# Fitting a minibinder to the helical face of a YozE SAM-like fold

This site poses a problem of mixed chemistry: aromatic and aliphatic side chains lie along the target's helices, interspersed with charges and hydroxyl groups. A binder has to cover the greasy surface without stranding polar groups away from water. The target is a YozE SAM-like fold from Alkalibacterium, possibly one domain of a larger protein, and the binder is a helical miniprotein of 94 residues.

Target sequence: MEYIQWLEKQEYESSLKNMAKDIQMDYSFPHGKGFDEMLEYFKQSDVDPRIIYLFTWSYSVYLVELRKRVEQLEEEFIREIEEN

Starting binder: SVSDRRIQRLISKLERLLSDLLREMKSLVKWFTDNKVSPAVAAFLASGSGDPYGVDVYTTDSDNVGGVIVTILYSIVKRAENKINKFDRILRRR

Folding the sequences together gives this model.
Amino acid sequence: MEYIQWLEKQEYESSLKNMAKDIQMDYSFPHGKGFDEMLEYFKQSDVDPRIIYLFTWSYSVYLVELRKRVEQLEEEFIREIEEN
Amino acid sequence: SVSDRRIQRLISKLERLLSDLLREMKSLVKWFTDNKVSPAVAAFLASGSGDPYGVDVYTTDSDNVGGVIVTILYSIVKRAENKINKFDRILRRR
């Protein structure tokens, strides 16, 4: 699951929902890219620095959650090795 | 054999996911470190003045928010590096 899809699902935090709406309406936003490209886009757009802080904080939460999916794949890998 | 190919595909997928995750976490750790986010986050949240996205209320310890995030991300980065190395050793043995 990509960051923007994750961001759209954060219904309990209105600031994240508003940022997701702005990103969806922005055809120039680097969709399908990673943290570095998105950060550079915000810097070049001269957005309010508070938006950059919200972005970097939420991206860190997203990466922590993405790690949980990676751990599930690790368990699958270990199980495959033990069965073979 | 078929099981060897399936194991290779799983390891390759996992290495790509871990490598991508590691790269992004390192970028975030660098940004938080360079910007010393703990004081900046505290100032951002404590000001309470107009927020373009209505960010209120989500920190109970603003002095440590940036430091906690960096510590968590650094721990994840170290674990991911260890896991990539472990999987590389397994691939070389097969």

No experiment stands behind these structures or affinities; all are computed predictions. Each variant is built on, and compared with, the best design so far, which I call the reference.

## The central loop and the first helix

Asp51→Asn in the binder is expected to raise affinity for the target. Asp51, in a loop, lies against the target's Arg50, whereas the neutral Asn makes no steady contact. The pose shifts: binder Val41 and Leu45 reach target Tyr53 and Trp57, and binder Leu18 meets target Arg67, while binder Arg79 is no longer close to that like charge. The benefit seems to come from this reseating, and the variant becomes the reference.

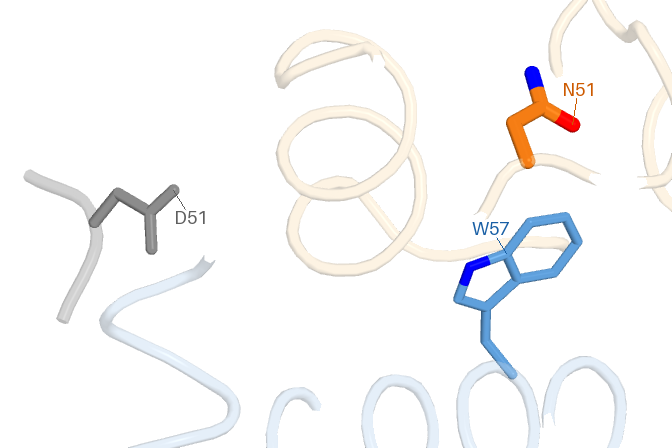
Asp51→Asn near target Trp57, with the old binder laid onto the new pose, the old side chain gray, the new one orange and target residues blue. Dashes in these pictures mark polar contacts in a single prediction; some don't hold up in repeat predictions, and the text doesn't count them.

Leu28→Lys on the binder sends predicted binding far below the reference. Leu28, on the first helix, nestles among the target's Phe35, Thr56, Tyr59, Ser60 and Leu63. With Lys there, no reliable complex emerges, probably because a charge would have to shed its water in a largely nonpolar hollow.

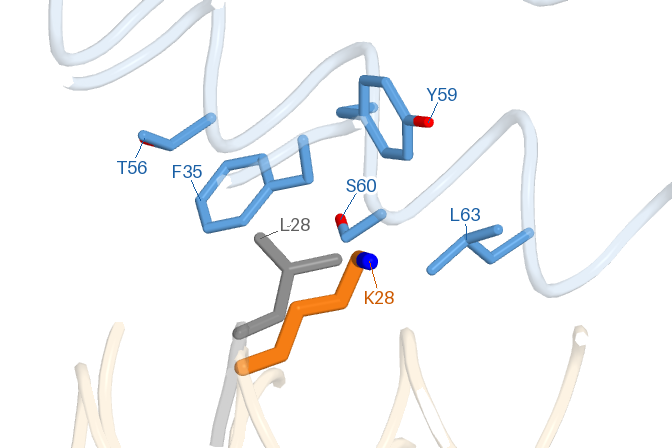
Leu28→Lys, with the variant laid onto the earlier pose, beside target Phe35, Thr56, Tyr59, Ser60 and Leu63.

After Leu14→Tyr/Leu45→Tyr, modelled affinity is reduced. On the first helix, Tyr14 gives up the leucine's contacts with target Leu73 and Phe77, turning to Val70 and a hydrogen bond with Glu74. On the second, Tyr45 keeps target Trp57, adds Tyr53 and Leu54, and hydrogen-bonds to the Leu54 backbone. The new bonds may not repay the lost nonpolar packing, though either tyrosine could be responsible.

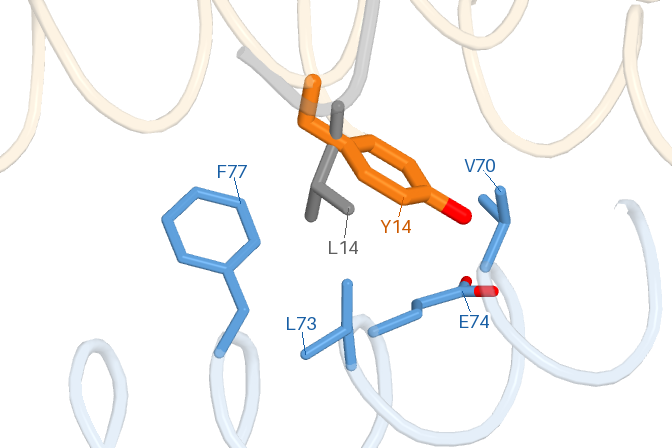
Leu14→Tyr with target Val70, Leu73, Glu74 and Phe77.

Per the model, Leu10→Ser/Glu24→Val probably lowers affinity by a large margin. Both sit on the first helix. Leu10 rests on target Phe77, while Ser only grazes Glu80, and binder Leu14 loses Phe77 too. Val24 keeps nonpolar contact with target Tyr59 and Leu63 but cannot make the glutamate's hydrogen bonds to Tyr59 and the Phe35 backbone. Either loss could be costly.

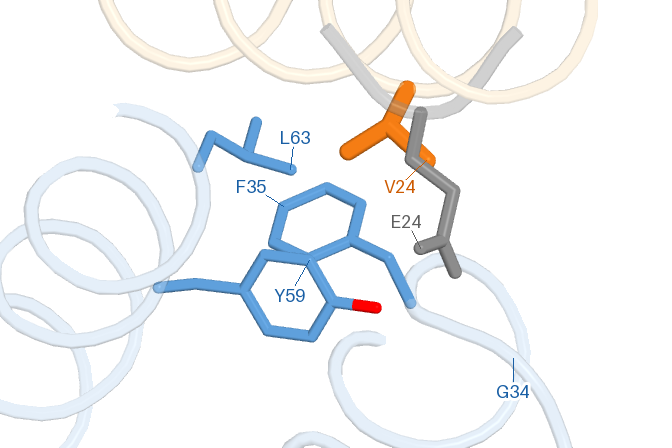
Glu24→Val with target Gly34, Phe35, Tyr59 and Leu63.

## A peripheral loop and the surface around target Thr56 and Trp57

Thr60→Ala in the binder is expected to leave affinity essentially intact. Neither side chain makes steady contact from this loop, so removing the hydroxyl and methyl plausibly matters little. Binder Leu18 picks up target Glu74, but the reference stays as it is.

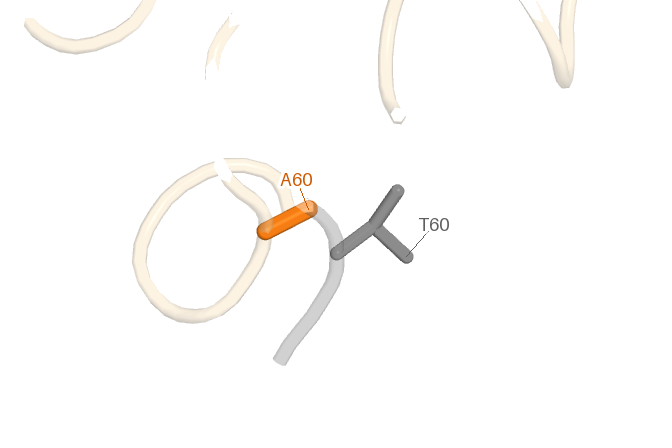
Thr60→Ala, with no target residue close enough to be drawn.

With Leu28→Val/Phe32→Val on the binder's first helix, predicted binding is down against the reference. Val28 retains only Phe35 from the leucine's target partners. Phe32 lies on target Thr56 and Trp57, whereas Val32 just brushes Thr56. Both replacements are hydrophobic, so I suspect a lack of reach, although β-branched residues also suit helices less well.

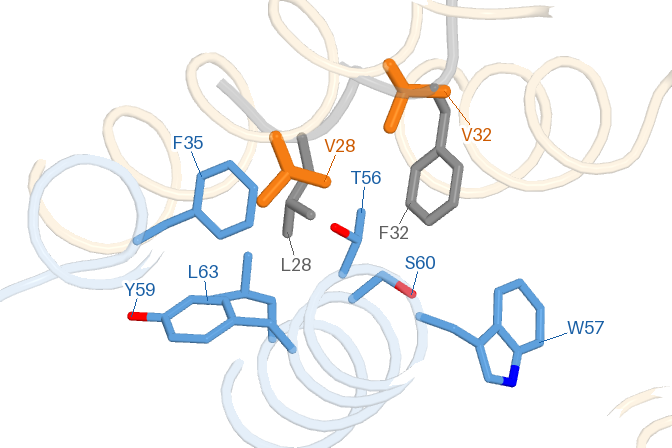
Leu28→Val/Phe32→Val facing target Phe35, Thr56, Trp57, Tyr59, Ser60 and Leu63.

Computed affinity after Leu17→Ile/Val37→Leu is improved. Leu17, on the first helix, scarcely reaches target Leu73, while Ile settles against Val70. In the loop after that helix, Val37 has no steady partner, but the longer Leu reaches the target's Tyr53 and Trp57 rings. Each adds nonpolar contact, so the credit cannot be divided. Both are carried forward in the new reference.

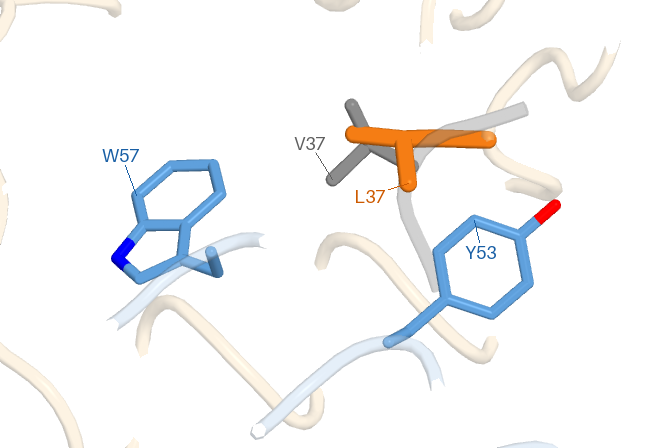
Val37→Leu with target Tyr53 and Trp57.

The model suggests that Ile17→Leu/Phe32→Asn cuts affinity sharply. In the reference, binder Ile17 touches target Val70 and Phe32 touches Thr56; the variant has no dependable pose. Leu17 is compatible with a docked complex in earlier designs, so suspicion falls on Asn32. A small polar residue replacing a ring could disturb the interface or the binder's own packing.

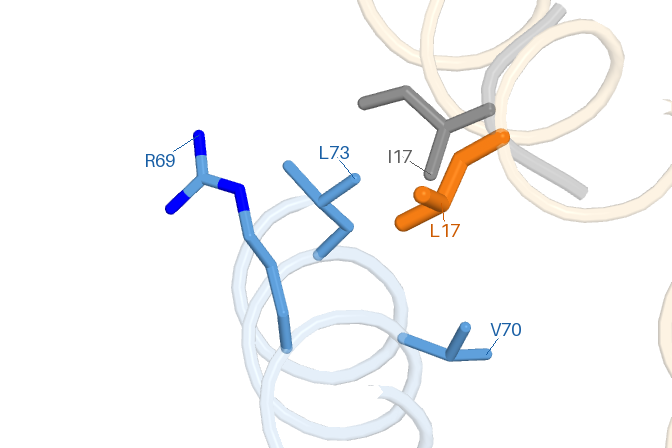
Ile17→Leu with target Arg69, Val70 and Leu73.

Ser3→Gln/Gly48→Lys in the binder is expected to increase affinity. Ser3, at the start of the first helix, grazes target Asn84, and Gln has no steady contact. Gly48, on the second helix, only skims target Glu13; Lys also brushes Ser15, Leu16 and Leu54, without a salt bridge.

Those light touches explain little, but the surroundings change. Binder Ala42 and Ala46 gain target Trp57 and binder Ser49 gains Ser58, while binder Val41 leaves target Tyr53, Phe32 leaves Thr56, and Glu24 loses its packing against Phe35. Lys favors a helix more than Gly does and may help seat this segment, though it is not tested alone. The pair enters the reference.

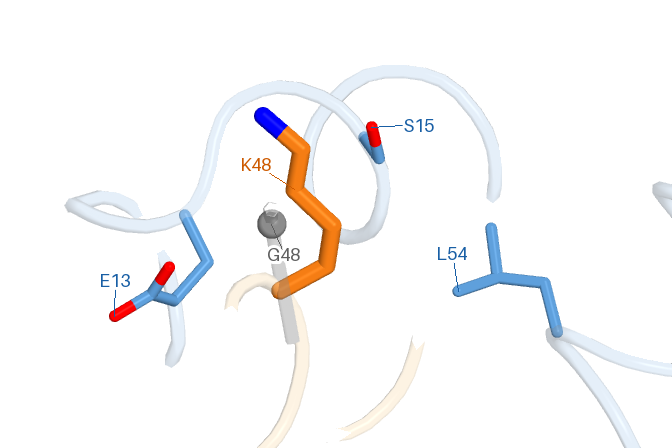
Gly48→Lys with target Glu13, Ser15 and Leu54.

Trp31→Phe/Pro52→Glu on the binder takes predicted binding below the reference. Phe31, on the first helix, keeps the tryptophan's contacts with target Leu39, Tyr53 and Thr56 and adds Ile52. In the loop, Pro52 covers target Val61 and Val64, while Glu lies on Trp57 and Val61, putting a charge against greasy surface. Binder Leu37 and Ala42 lose Trp57, and the backbone of binder Lys36 loses its hydrogen bond to target Tyr53. That loosening may be the cost, whichever substitution causes it.

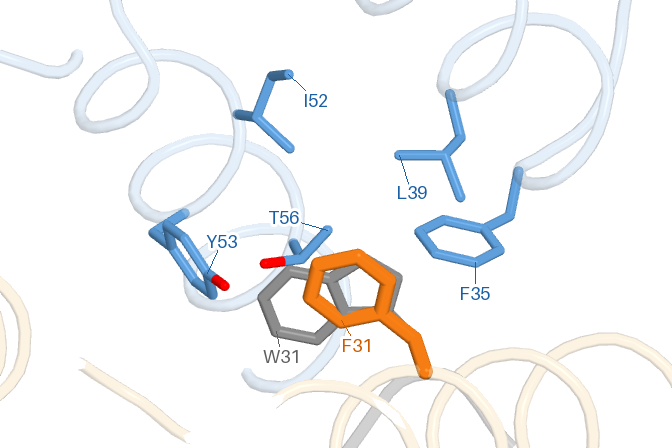
Trp31→Phe with target Phe35, Leu39, Ile52, Tyr53 and Thr56.

After Ser38→Asp/Ala42→Ile, predicted affinity falls. Loop position 38 has no steady contact either way, and Ile42, on the second helix, touches target Trp57 just as Ala does. However, binder Leu37, Ser49 and Pro52 lose target Trp57, Ser58 and Val64, respectively. The bulkier Ile may prop the surfaces apart, though the added charge could also contribute.

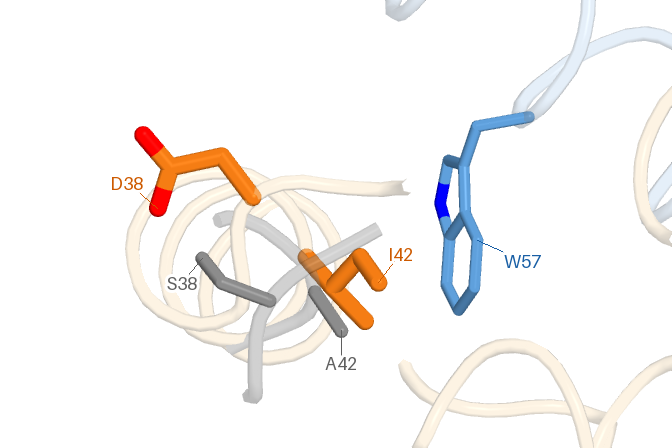
Ser38→Asp/Ala42→Ile with target Trp57.

According to the model, Leu28→Ile/Trp31→His probably weakens binding. Ile28 keeps most of the leucine's partners but misses target Thr56. The smaller, more polar His31 trades target Tyr53 for Phe35, and the hydrogen bond from binder Lys36 to Tyr53 disappears. That bond also goes in the Phe31 variant, hinting that the full indole helps organize this corner, although neither variant isolates it.

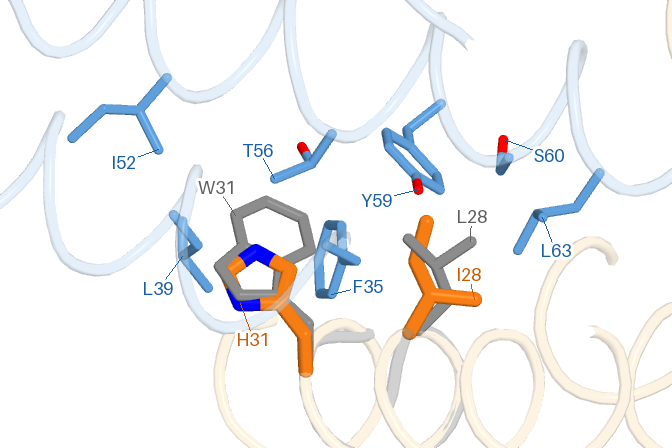
Leu28→Ile/Trp31→His among target Phe35, Leu39, Ile52, Thr56, Tyr59, Ser60 and Leu63.

## Along the target's long helix, from Trp57 to Phe77

Gly50→Asp/Lys83→Leu in the binder is expected to lower affinity greatly. The loop residue Gly50 makes a backbone hydrogen bond to target Trp57; Asp instead forms a salt bridge with target Arg50. On the fourth helix, Leu83 still touches target Glu74 but cannot pair with its charge as Lys does. The pose shifts, binder Arg79 takes over Glu74, and binder Leu37 and Ala42 come off Trp57. The new salt bridges apparently fail to compensate for the disrupted aromatic patch.

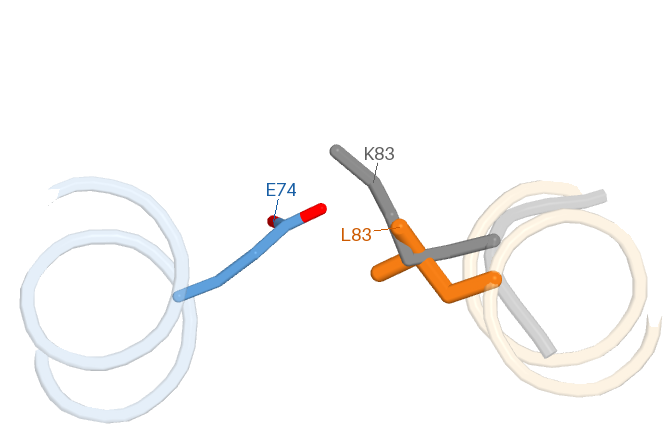
Lys83→Leu with target Glu74.

With Leu14→Arg/Glu24→Arg on the binder, modelled binding is far down. Arg14 stays on target Phe77 and pairs with Glu74, while binder Lys83 moves from Glu74 to Glu71. Arg24 keeps a hydrogen bond to target Tyr59 but loses the one to the Phe35 backbone, as expected if that bond needs an acceptor. Binder Ile7 also leaves Phe77, and binder Arg79 comes close to the like charge of target Arg67. Lost anchoring and crowded positive charge could both contribute.

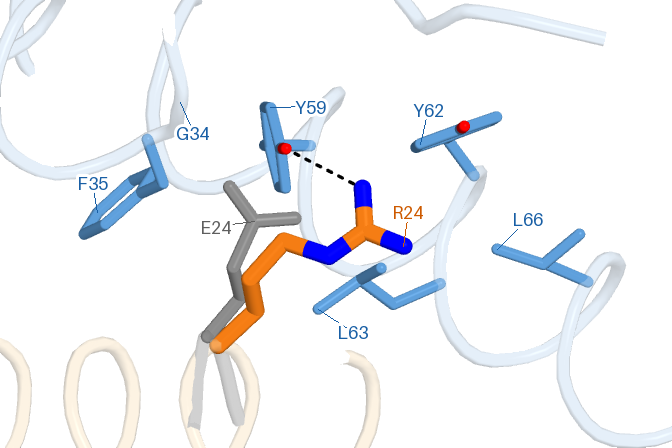
Glu24→Arg with target Gly34, Phe35, Tyr59, Tyr62, Leu63 and Leu66.

Predicted affinity after Lys36→Gln/Phe87→Tyr is reduced. Gln36 preserves the loop's backbone hydrogen bond to target Tyr53, and Tyr87, on the fourth helix, lies against target Glu74 as Phe does. Binder Leu14 even gains Glu74. The contacts do not explain this decline.

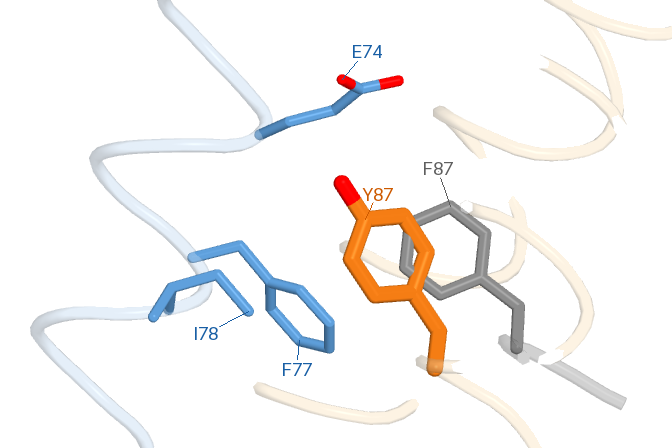
Phe87→Tyr with target Glu74, Phe77 and Ile78.

In the model, Leu21→Pro/Ala46→Leu probably costs a great deal of affinity. Binder Leu21 normally lies on target Leu66 and Arg67, and Ala46 on Trp57, but the variant finds no convincing pose. Proline lacks the amide hydrogen a helix needs and likely distorts the first helix, while Leu46 may crowd the target's indole.

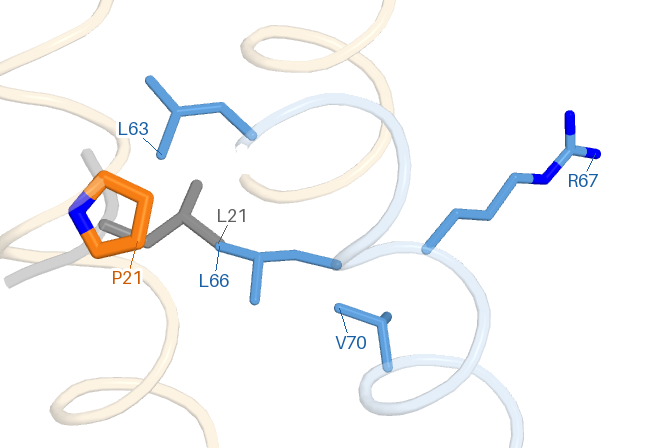
Leu21→Pro with target Leu63, Leu66, Arg67 and Val70.

## The interface as a whole

The best design carries Ser3→Gln/Leu17→Ile/Val37→Leu/Gly48→Lys/Asp51→Asn. It is predicted to bind far better than the starting design, with a confidently modelled interface.

Final binder: SVQDRRIQRLISKLERILSDLLREMKSLVKWFTDNKLSPAVAAFLASKSGNPYGVDVYTTDSDNVGGVIVTILYSIVKRAENKINKFDRILRRR

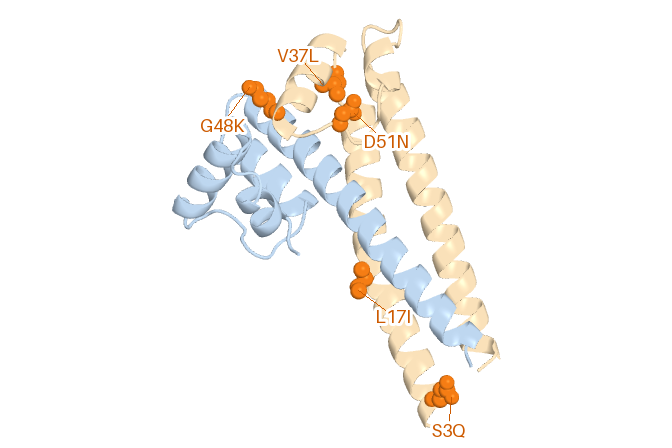
The whole final complex, with the target pale blue, the binder pale orange and side chains that differ from the start as orange spheres.

The predictions favor a continuous nonpolar stripe on the binder's first helix. Ile7, Leu10, Ile11 and Leu14 surround target Phe77; Ile17, Leu18, Leu21 and Met25 follow target Val70, Arg67, Leu66 and Leu63; and Leu28 and Trp31 fill the region around target Phe35, Leu39 and Thr56. The clearest single lesson is to keep lysine's charge out of binder position 28. Most other preferences are inferred from paired substitutions, including that for keeping Phe32.

Around target Tyr53 and Trp57, the favored binder has leucines at 37 and 45, small alanines at 42 and 46, Gly50 offering its backbone, and Pro52 covering target Val61 and Val64. Neutral Asn is preferred to Asp at binder position 51. The polar contacts worth preserving are binder Glu24 to target Tyr59 and the Phe35 backbone, the binder Lys36 backbone to target Tyr53, and binder Lys83 to target Glu74.

The models argue against shrinking the hydrophobic anchors, putting proline inside the first helix, enlarging the alanines that face target Trp57, or buying a new hydrogen bond or salt bridge at the expense of existing packing.